Client: The target is avidin, with this sequence: MEWIGVWENQNGSQLTINCIDATQFEGSFESKKGRAAEDQKYPVQGTINDELIGFVVDFGTIHSLVNFSGRLTEDGAIHTLWVLAREFADDAKTKKTQAWNCFTVNSDVFRKIA

The starting minibinder is: SNKIVFLLASEPNAEPRARITYELDDDSTPGNYKVRGVVIDVLDPDGDLSDAAKAAIRARAREVADLVGKAVFGPDFELKMLN

Predicted structure:
Amino acid sequence: MEWIGVWENQNGSQLTINCIDATQFEGSFESKKGRAAEDQKYPVQGTINDELIGFVVDFGTIHSLVNFSGRLTEDGAIHTLWVLAREFADDAKTKKTQAWNCFTVNSDVFRKIA
Amino acid sequence: SNKIVFLLASEPNAEPRARITYELDDDSTPGNYKVRGVVIDVLDPDGDLSDAAKAAIRARAREVADLVGKAVFGPDFELKMLN
């Protein structure tokens, strides 16, 4: 399976891998849900090592980073776990943000569509 | 008091819809955590989720708890629900 191309996860969001230089790749991520607006692409930087892949999506003005760790499996999909870090609101009066809930997780499965 | 907590959202930047809590035995140490079990709480602060949606969220949270549990505590981790 060639890495370069467009990969779609179970939610319809897309990872595009544009080019690979040695083990480093760049691309983009388009989220279909959440605070990231549809049709907006976010920069991706990552590393590929044989069947292994790791990348970060920088959501810019949303002030969040998501890190994906995954592998290409025999079924032709990239199976990932991701961890999101989000900037806490700096409002001491609210105290509503909790340090312990600054990490959000899920598992995404990407399949090549182009 | 001795626990590890993650939130579950369907996508990056979506509202979290579940909380996954790994309850640890009191004699757990860094690198040797003994997980007593897992608590899953569906998050619906506005009360706008149907029973079917809550059930689907809980089922997904259970799947993710198993995956994350194996990632954090090792491949021998076995999911044991406390709720």
């Amino acid at each position: 399976m060639e890495w370069i191309g467009v990969w779609e996860n179970q939610n319809g969001s897309q990872l595009t891998i544009n080019c690979i230089d040695a083990t480093q790749f760049e691309g983009s991520f388009e989220s279909k849900k959440g605070r990231a607006a549809e049709d907006q692409k976010y920069p991706v930087q990552g590393t590929i090592n044989d069947e292994l892949i790791g990348f970060v999506v920088d959501f810019g003005t949303i002030h969040s980073l998501v890190n994906f760790s995954g592998r290409l499996t025999e079924d032709g999909a990239i199976h990932t776990l991701w961890v999101l870090a989000r900037e806490f609101a700096d409002d001491a009066k609210t105290k509503k943000t909790q340090a312990w809930n600054c990490f959000t997780v899920n598992s995404d499965v990407f399949r090549k569509i182009a | 008091s001795n626990k590890i907590v993650f939130l579950l959202a369907s996508e990056p930047n979506a509202e979290p819809r579940a909380r996954i809590t790994y309850e640890l035995d009191d004699d757990s140490t860094p690198g040797n955590y003994k997980v007593r079990g897992v608590v899953i709480d569906v998050l619906d602060p506005d009360g706008d989720l149907s029973d079917a949606a809550k059930a689907a969220i809980r089922a997904r949270a259970r799947e993710v708890a198993d995956l994350v549990g194996k990632a954090v505590f090792g491949p021998d981790f076995e999911l044991k629900m406390l709720n």

Consultant: Every structure and outcome here is a model's prediction, not an experimental measurement.

Client: Consider L7D/L8E/A71R. In the binder's first strand, L7 rests against target N101 and T104, and L8 against N106; A71, in its first helix, grazes target L81. Does this raise, lower or preserve predicted binding?

Consultant: It lowers it. D7 keeps the backbone hydrogen bonds to target F103 and V105 but loses the leucine's packing. E8 hydrogen-bonds to target N106, and R71 to S69. The new bonds may not repay the lost hydrophobic contact, though no single mutation can be blamed.

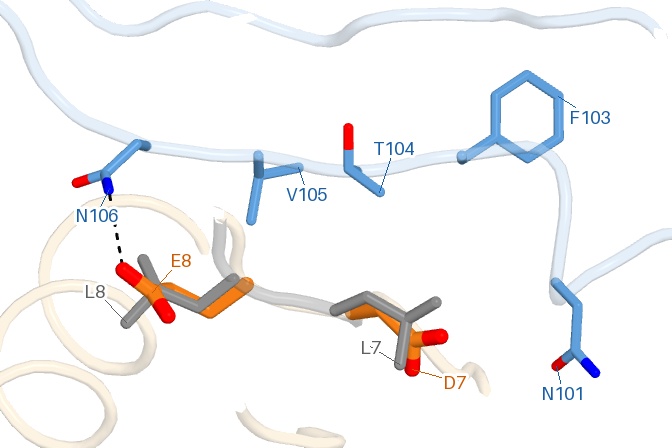
L7D and L8E near target N101 and F103 to N106, with old side chains gray, new ones orange and target residues blue. Each close-up shows one of several predicted models, with close polar atoms joined by dashes; the text counts only contacts that most of the models share.

Client: Binder V64, in the helix, lies against target N106. After V64S, does predicted binding go down?

Consultant: Yes, it goes down, and no reliable pose emerges. Serine is smaller and polar, so it plausibly gives up useful packing.

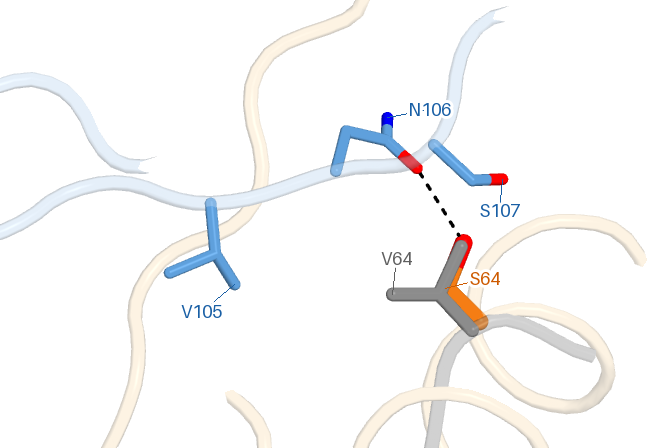
V64S beside target V105, N106 and S107.

Client: Does L8F, changing the leucine against target N106, show enhanced predicted affinity over the template, still our starting design?

Consultant: Yes, enhanced, so it becomes the template. F8 still lies against N106, and the backbone of binder S10 gains a hydrogen bond to that residue. A broad ring may seat this end of the strand better.

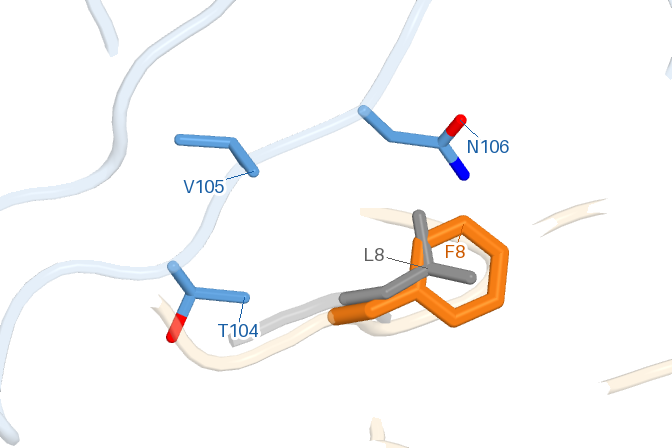
L8F with target T104, V105 and N106.

Client: I'm deciding whether to order L7F/N13D/V64L. Binder L7 touches target N101 and T104, V64 touches N106, and N13, in the loop after the strand, touches I62 and hydrogen-bonds to S64. Is predicted binding better or worse than the template's?

Consultant: Much worse, with no trustworthy pose. The strand, loop and helix all change together, so the cause can't be singled out.

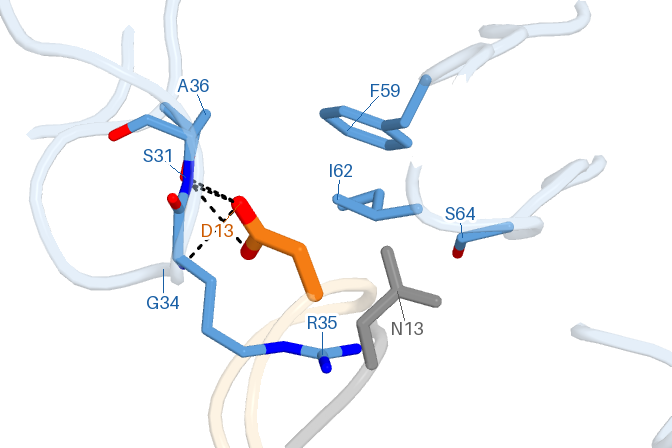
N13D among target S31, G34, R35, A36, F59, I62 and S64.

Client: What is the expected binding outcome of F8V, replacing the ring against target N106?

Consultant: Probably diminished binding. V8 only brushes target T104, V105 and N106, and binder S10 loses its backbone bond to N106. Valine suits strands but seems too short to reach across this surface.

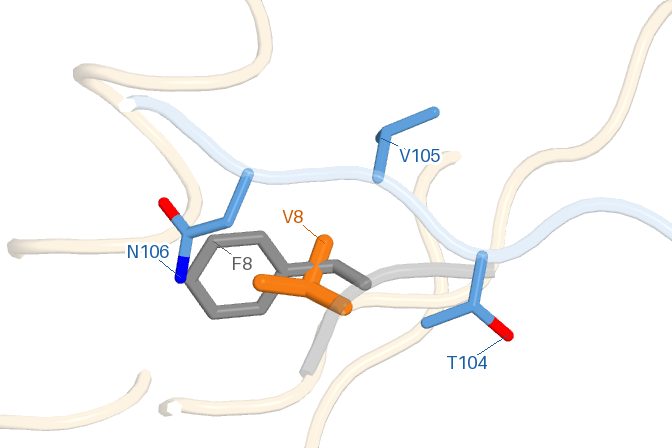
F8V next to target T104, V105 and N106.

Client: Consider E11A. In this template, the binder's loop residue E11 only skims target N11, S13 and W82. What happens to predicted binding?

Consultant: It is about preserved, and the template stays. A11 touches target K33, and binder N13 gains a backbone hydrogen bond with target R35. The glutamate apparently contributes little that can't be replaced.

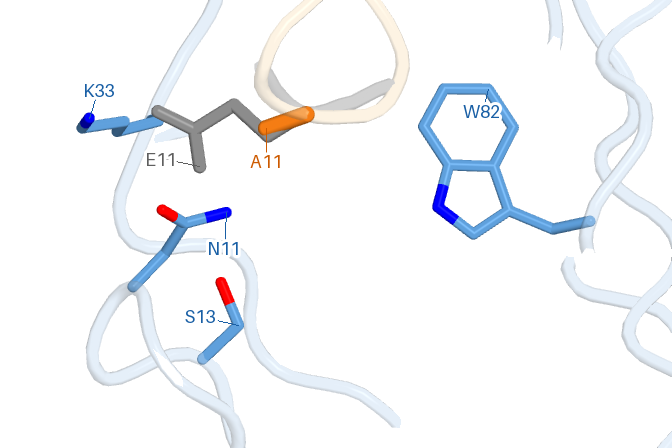
E11A with target N11, S13, K33 and W82.

Client: Binder S10 hydrogen-bonds through its backbone to target N11 and N106. Does predicted binding fall after S10L?

Consultant: No, it stays level, so we keep the template. L10 makes the same bonds. They belong to the main chain, which probably explains why such a different side chain is tolerated.

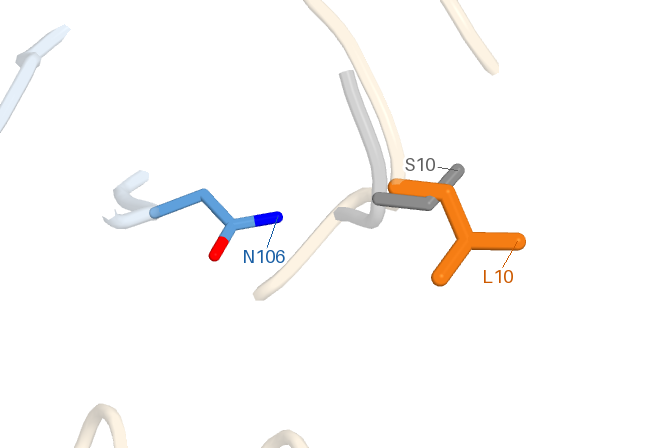
S10L near target N106.

Client: Take S10A/A14G/A53S. Binder S10 has those backbone bonds, while A14 in the loop and A53 in the helix have no lasting target contact. Is predicted affinity enhanced over the template?

Consultant: Yes, enhanced, and all three mutations carry forward. A10 keeps the bonds to target N11 and N106, while G14 and S53 still make no stable contact, so the contacts don't explain the gain. Glycine might help the loop turn, but nothing isolates its effect.

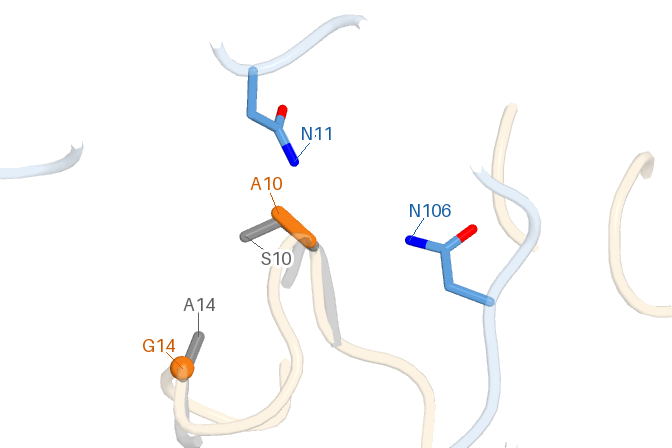
S10A and A14G with target N11 and N106.

Client: I'm weighing an order for P16L. This binder loop proline has no consistent contact with the target. Is the variant predicted to bind better or worse?

Consultant: Far worse. L16 reaches target F88, while binder E11 loses its packing against target N11. Proline restricts the backbone, so it may shape the binding loop without needing to touch avidin.

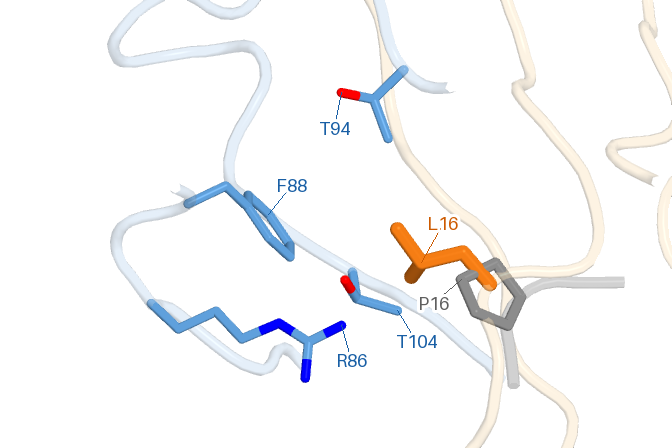
P16L with target R86, F88, T94 and T104.

Client: What is the expected outcome of A9M/E11A/P12I? Binder A9 makes a backbone hydrogen bond to target N106. E11 now touches target N11 and hydrogen-bonds to S31, and P12 nestles against F59, V66 and W82.

Consultant: Probably greatly diminished binding, and the pose is uncertain. E11A alone was neutral on an earlier template, so suspicion falls on the added bulk at position 9 or the loss of proline at 12.

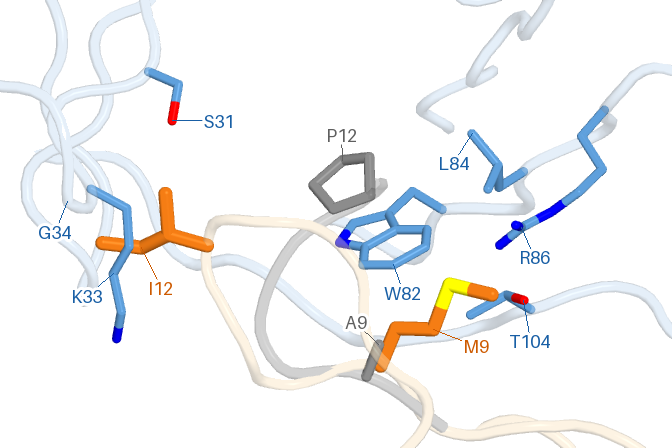
P12I and A9M, laid onto the earlier design's pose, with target S31, K33, W82, L84 and T104.

Client: Consider V68F, in the binder's helix, where the valine touches target V105. Does it raise, lower or preserve predicted binding?

Consultant: It raises it, giving us a new template. The ring spreads over target L81, V83, V105 and N106, although binder F6 loses touch with target F103. It likely covers a largely hydrophobic patch that valine could only partly reach.

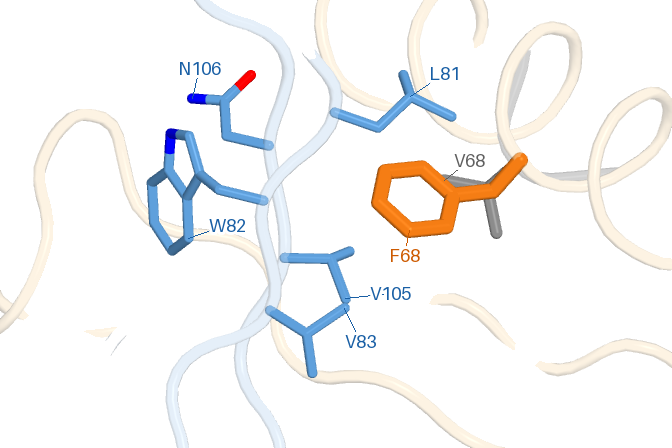
V68F against target L81, W82, V83, V105 and N106.

Client: Binder F6, in the strand, also rests on target V105. With F6V, does predicted binding go down?

Consultant: Yes, it does. V6 still touches V105, so the partner is the same, but the smaller side chain presumably buries less hydrophobic surface.

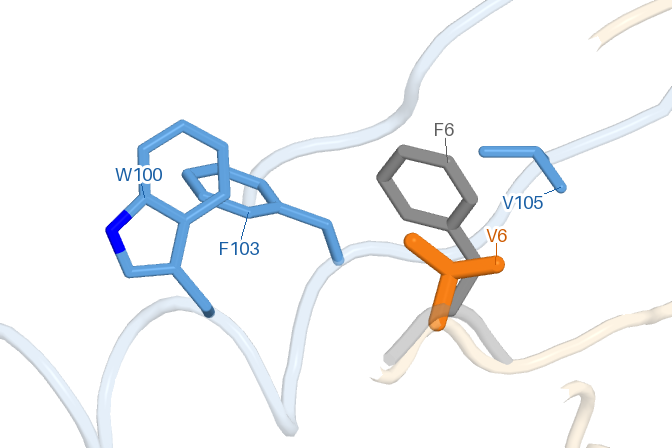
F6V with target W100, F103 and V105.

Client: In F6V/F8Y/N13R, binder F6 starts against target V105 and F8 against N106, while N13 touches F59 and hydrogen-bonds to S64. Is predicted affinity enhanced over the template?

Consultant: No, sharply diminished. V6 and Y8 keep their partners. R13 touches target F59 and I62 and hydrogen-bonds to S31 instead of S64, and the binder's L67 loses contact with target L81. F6V already costs something alone; the rest can't be divided between the other mutations.

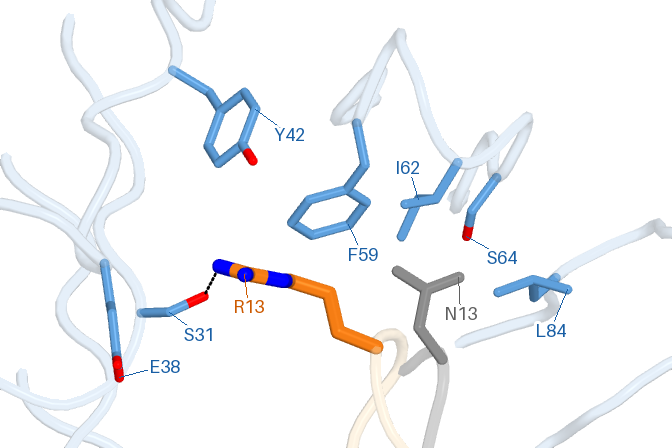
N13R among target S31, E38, Y42, F59, I62, S64 and L84.

Client: Suppose I order N13D alone, changing that asparagine beside target F59 and S64. Is it expected to bind better or worse than the template?

Consultant: Much worse. D13 stays against F59, touches target G34 and hydrogen-bonds to S31 and the backbone of R35 and A36, but the bond to S64 is gone. Aspartate lacks asparagine's side-chain hydrogen-bond donor, and its charge is costly to bury. Either could outweigh the added contacts.

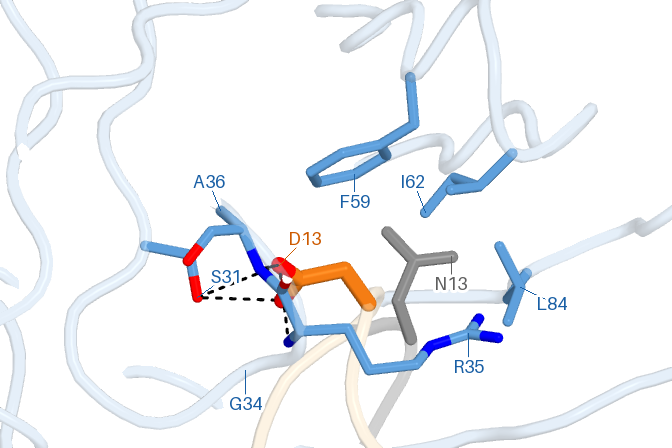
N13D with target S31, G34, R35, A36, F59 and I62.

Client: What is the expected binding outcome of P12F, at the binder proline that sits against target F59, V66 and W82?

Consultant: Probably much diminished binding. F12 keeps those partners and reaches the target's F29 and F68 as well, so the contacts alone don't explain the drop. Proline's compact shape and constrained backbone may matter more than filling the pocket.

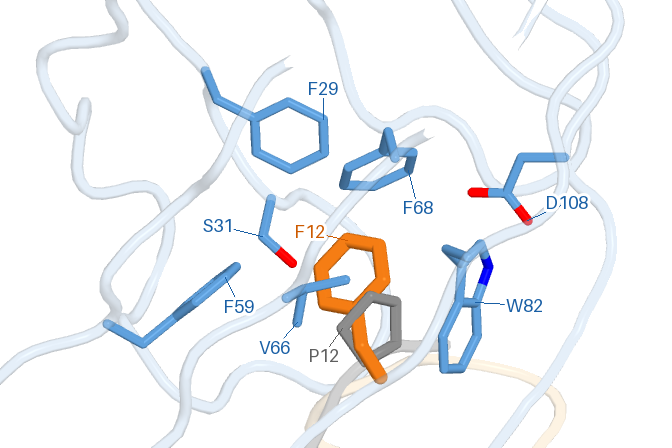
P12F among target F29, F59, V66, F68, W82 and D108.

Client: Consider P12Y, at the same proline against target F59, V66 and W82. Which way does predicted binding move?

Consultant: Steeply down. Y12 reaches the same residues as phenylalanine and adds hydrogen bonds to target N9 and D108, but binder A10 loses its backbone bond to N106. A deep-reaching ring without proline's constraint may pull the loop out of position.

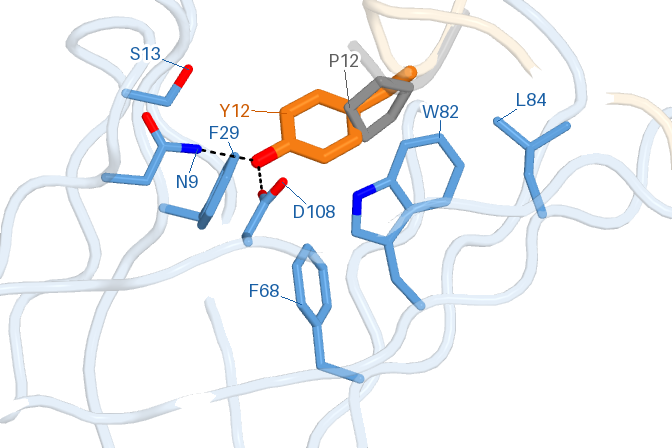
P12Y with target N9, F29, F68, W82 and D108.

Client: Binder A10 has backbone bonds to target N11 and N106, E11 meets N11 and S31, and P12 sits in that pocket. After A10Y/E11H/P12D, does predicted binding drop?

Consultant: Yes, a great deal. Y10 keeps the backbone bonds, and H11 touches target N11 and K33 without bonding to S31. D12 lies among target F29, V66 and W82, close to the like-charged D108. That burial and repulsion make it the likeliest cause, though it isn't isolated.

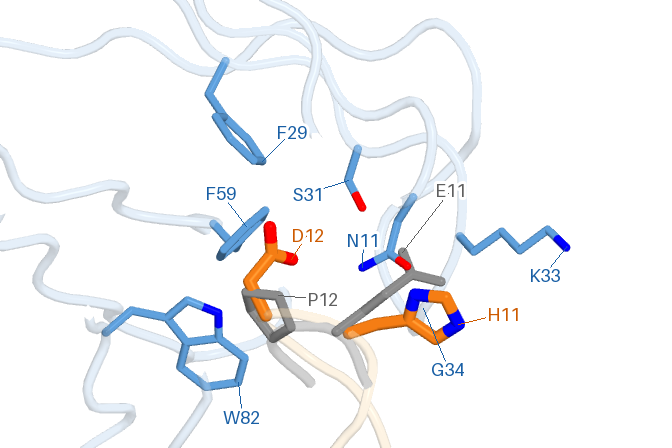
P12D and E11H with target N11, F29, S31, K33, F59 and W82.

Client: Take V5F/R60S/L67A. Binder V5 touches target W100; in the helix, R60 hydrogen-bonds to target N106 and the backbone of S107, and L67 touches L81. Is predicted affinity enhanced?

Consultant: No, greatly diminished. F5 meets target N101 instead of W100, S60 makes no lasting contact, and A67 still touches L81. Binder F68 also loses contact with target N106. Shortening the helix side chains plausibly loosens its hold, though the strand mutation may contribute.

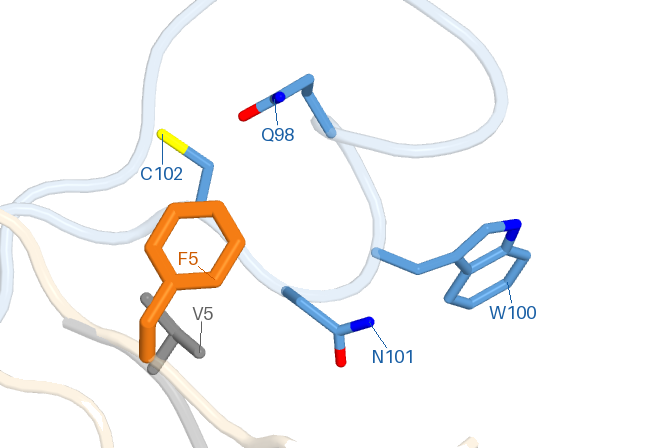
V5F near target Q98, W100, N101 and C102.

Client: I'm deciding about L7F/P12A/L67E. Binder L7 pairs with the backbone of target F103 and V105 and touches T104, P12 rests on F59, V66 and W82, and L67 on L81. Is predicted binding better or worse?

Consultant: Far worse, and the binder can't be placed reliably. Removing the proline or putting a charge beside target L81 could each hurt, as could the bulkier strand residue. Their effects can't be separated.

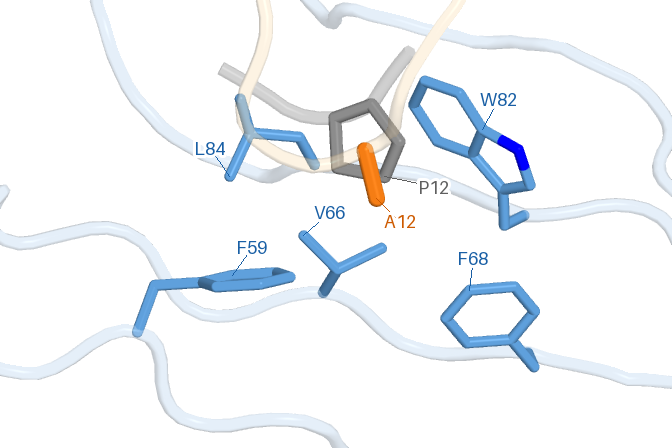
P12A with target F59, V66, F68, W82 and L84.

Client: Which design comes out best overall?

Consultant: The template carrying L8F/S10A/A14G/A53S/V68F. It is predicted to bind far better than the starting design, with a confidently modelled interface. Its sequence is: SNKIVFLFAAEPNGEPRARITYELDDDSTPGNYKVRGVVIDVLDPDGDLSDASKAAIRARAREVADLFGKAVFGPDFELKMLN

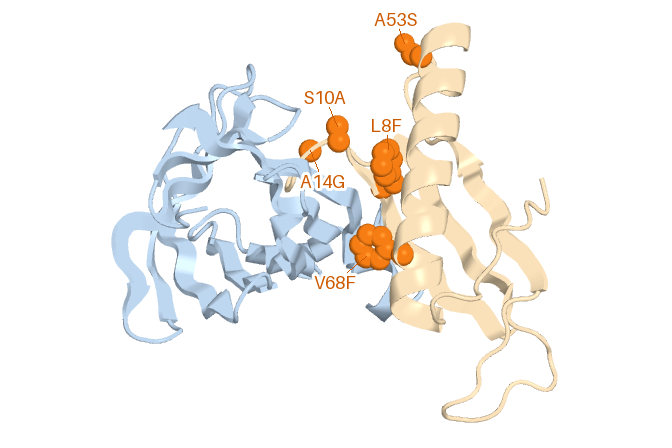
The final complex, with the target pale blue, the binder pale orange and side chains that differ from the start as orange spheres.

Client: So what does this target want from a binder?

Consultant: The predictions favor a strand that pairs with target F103 and V105 through the backbone of binder position 7, with further backbone bonds from 9 and 10 to target N106. Along it, they prefer phenylalanine to valine at both 6 and 8, over target V105 and N106. V5 and L7 add hydrophobic packing, though neither is tested alone.

On the binder's helix, they favor phenylalanine at 68, covering target L81, V83 and V105, and valine over serine at 64. R60's hydrogen bonds and L67's packing look worth keeping, on the weaker evidence of combined mutations.

In the binder's loop, positions 10 and 11 allow some variation. The predictions favor proline at 12 against target F59, V66 and W82, neutral asparagine at 13 bonding to target S64, and proline at 16. They argue against replacing those prolines, introducing charge at 12 or 13, or shrinking the hydrophobic side chains at 6, 8 and 64, and against trusting a mutation merely because it adds contacts.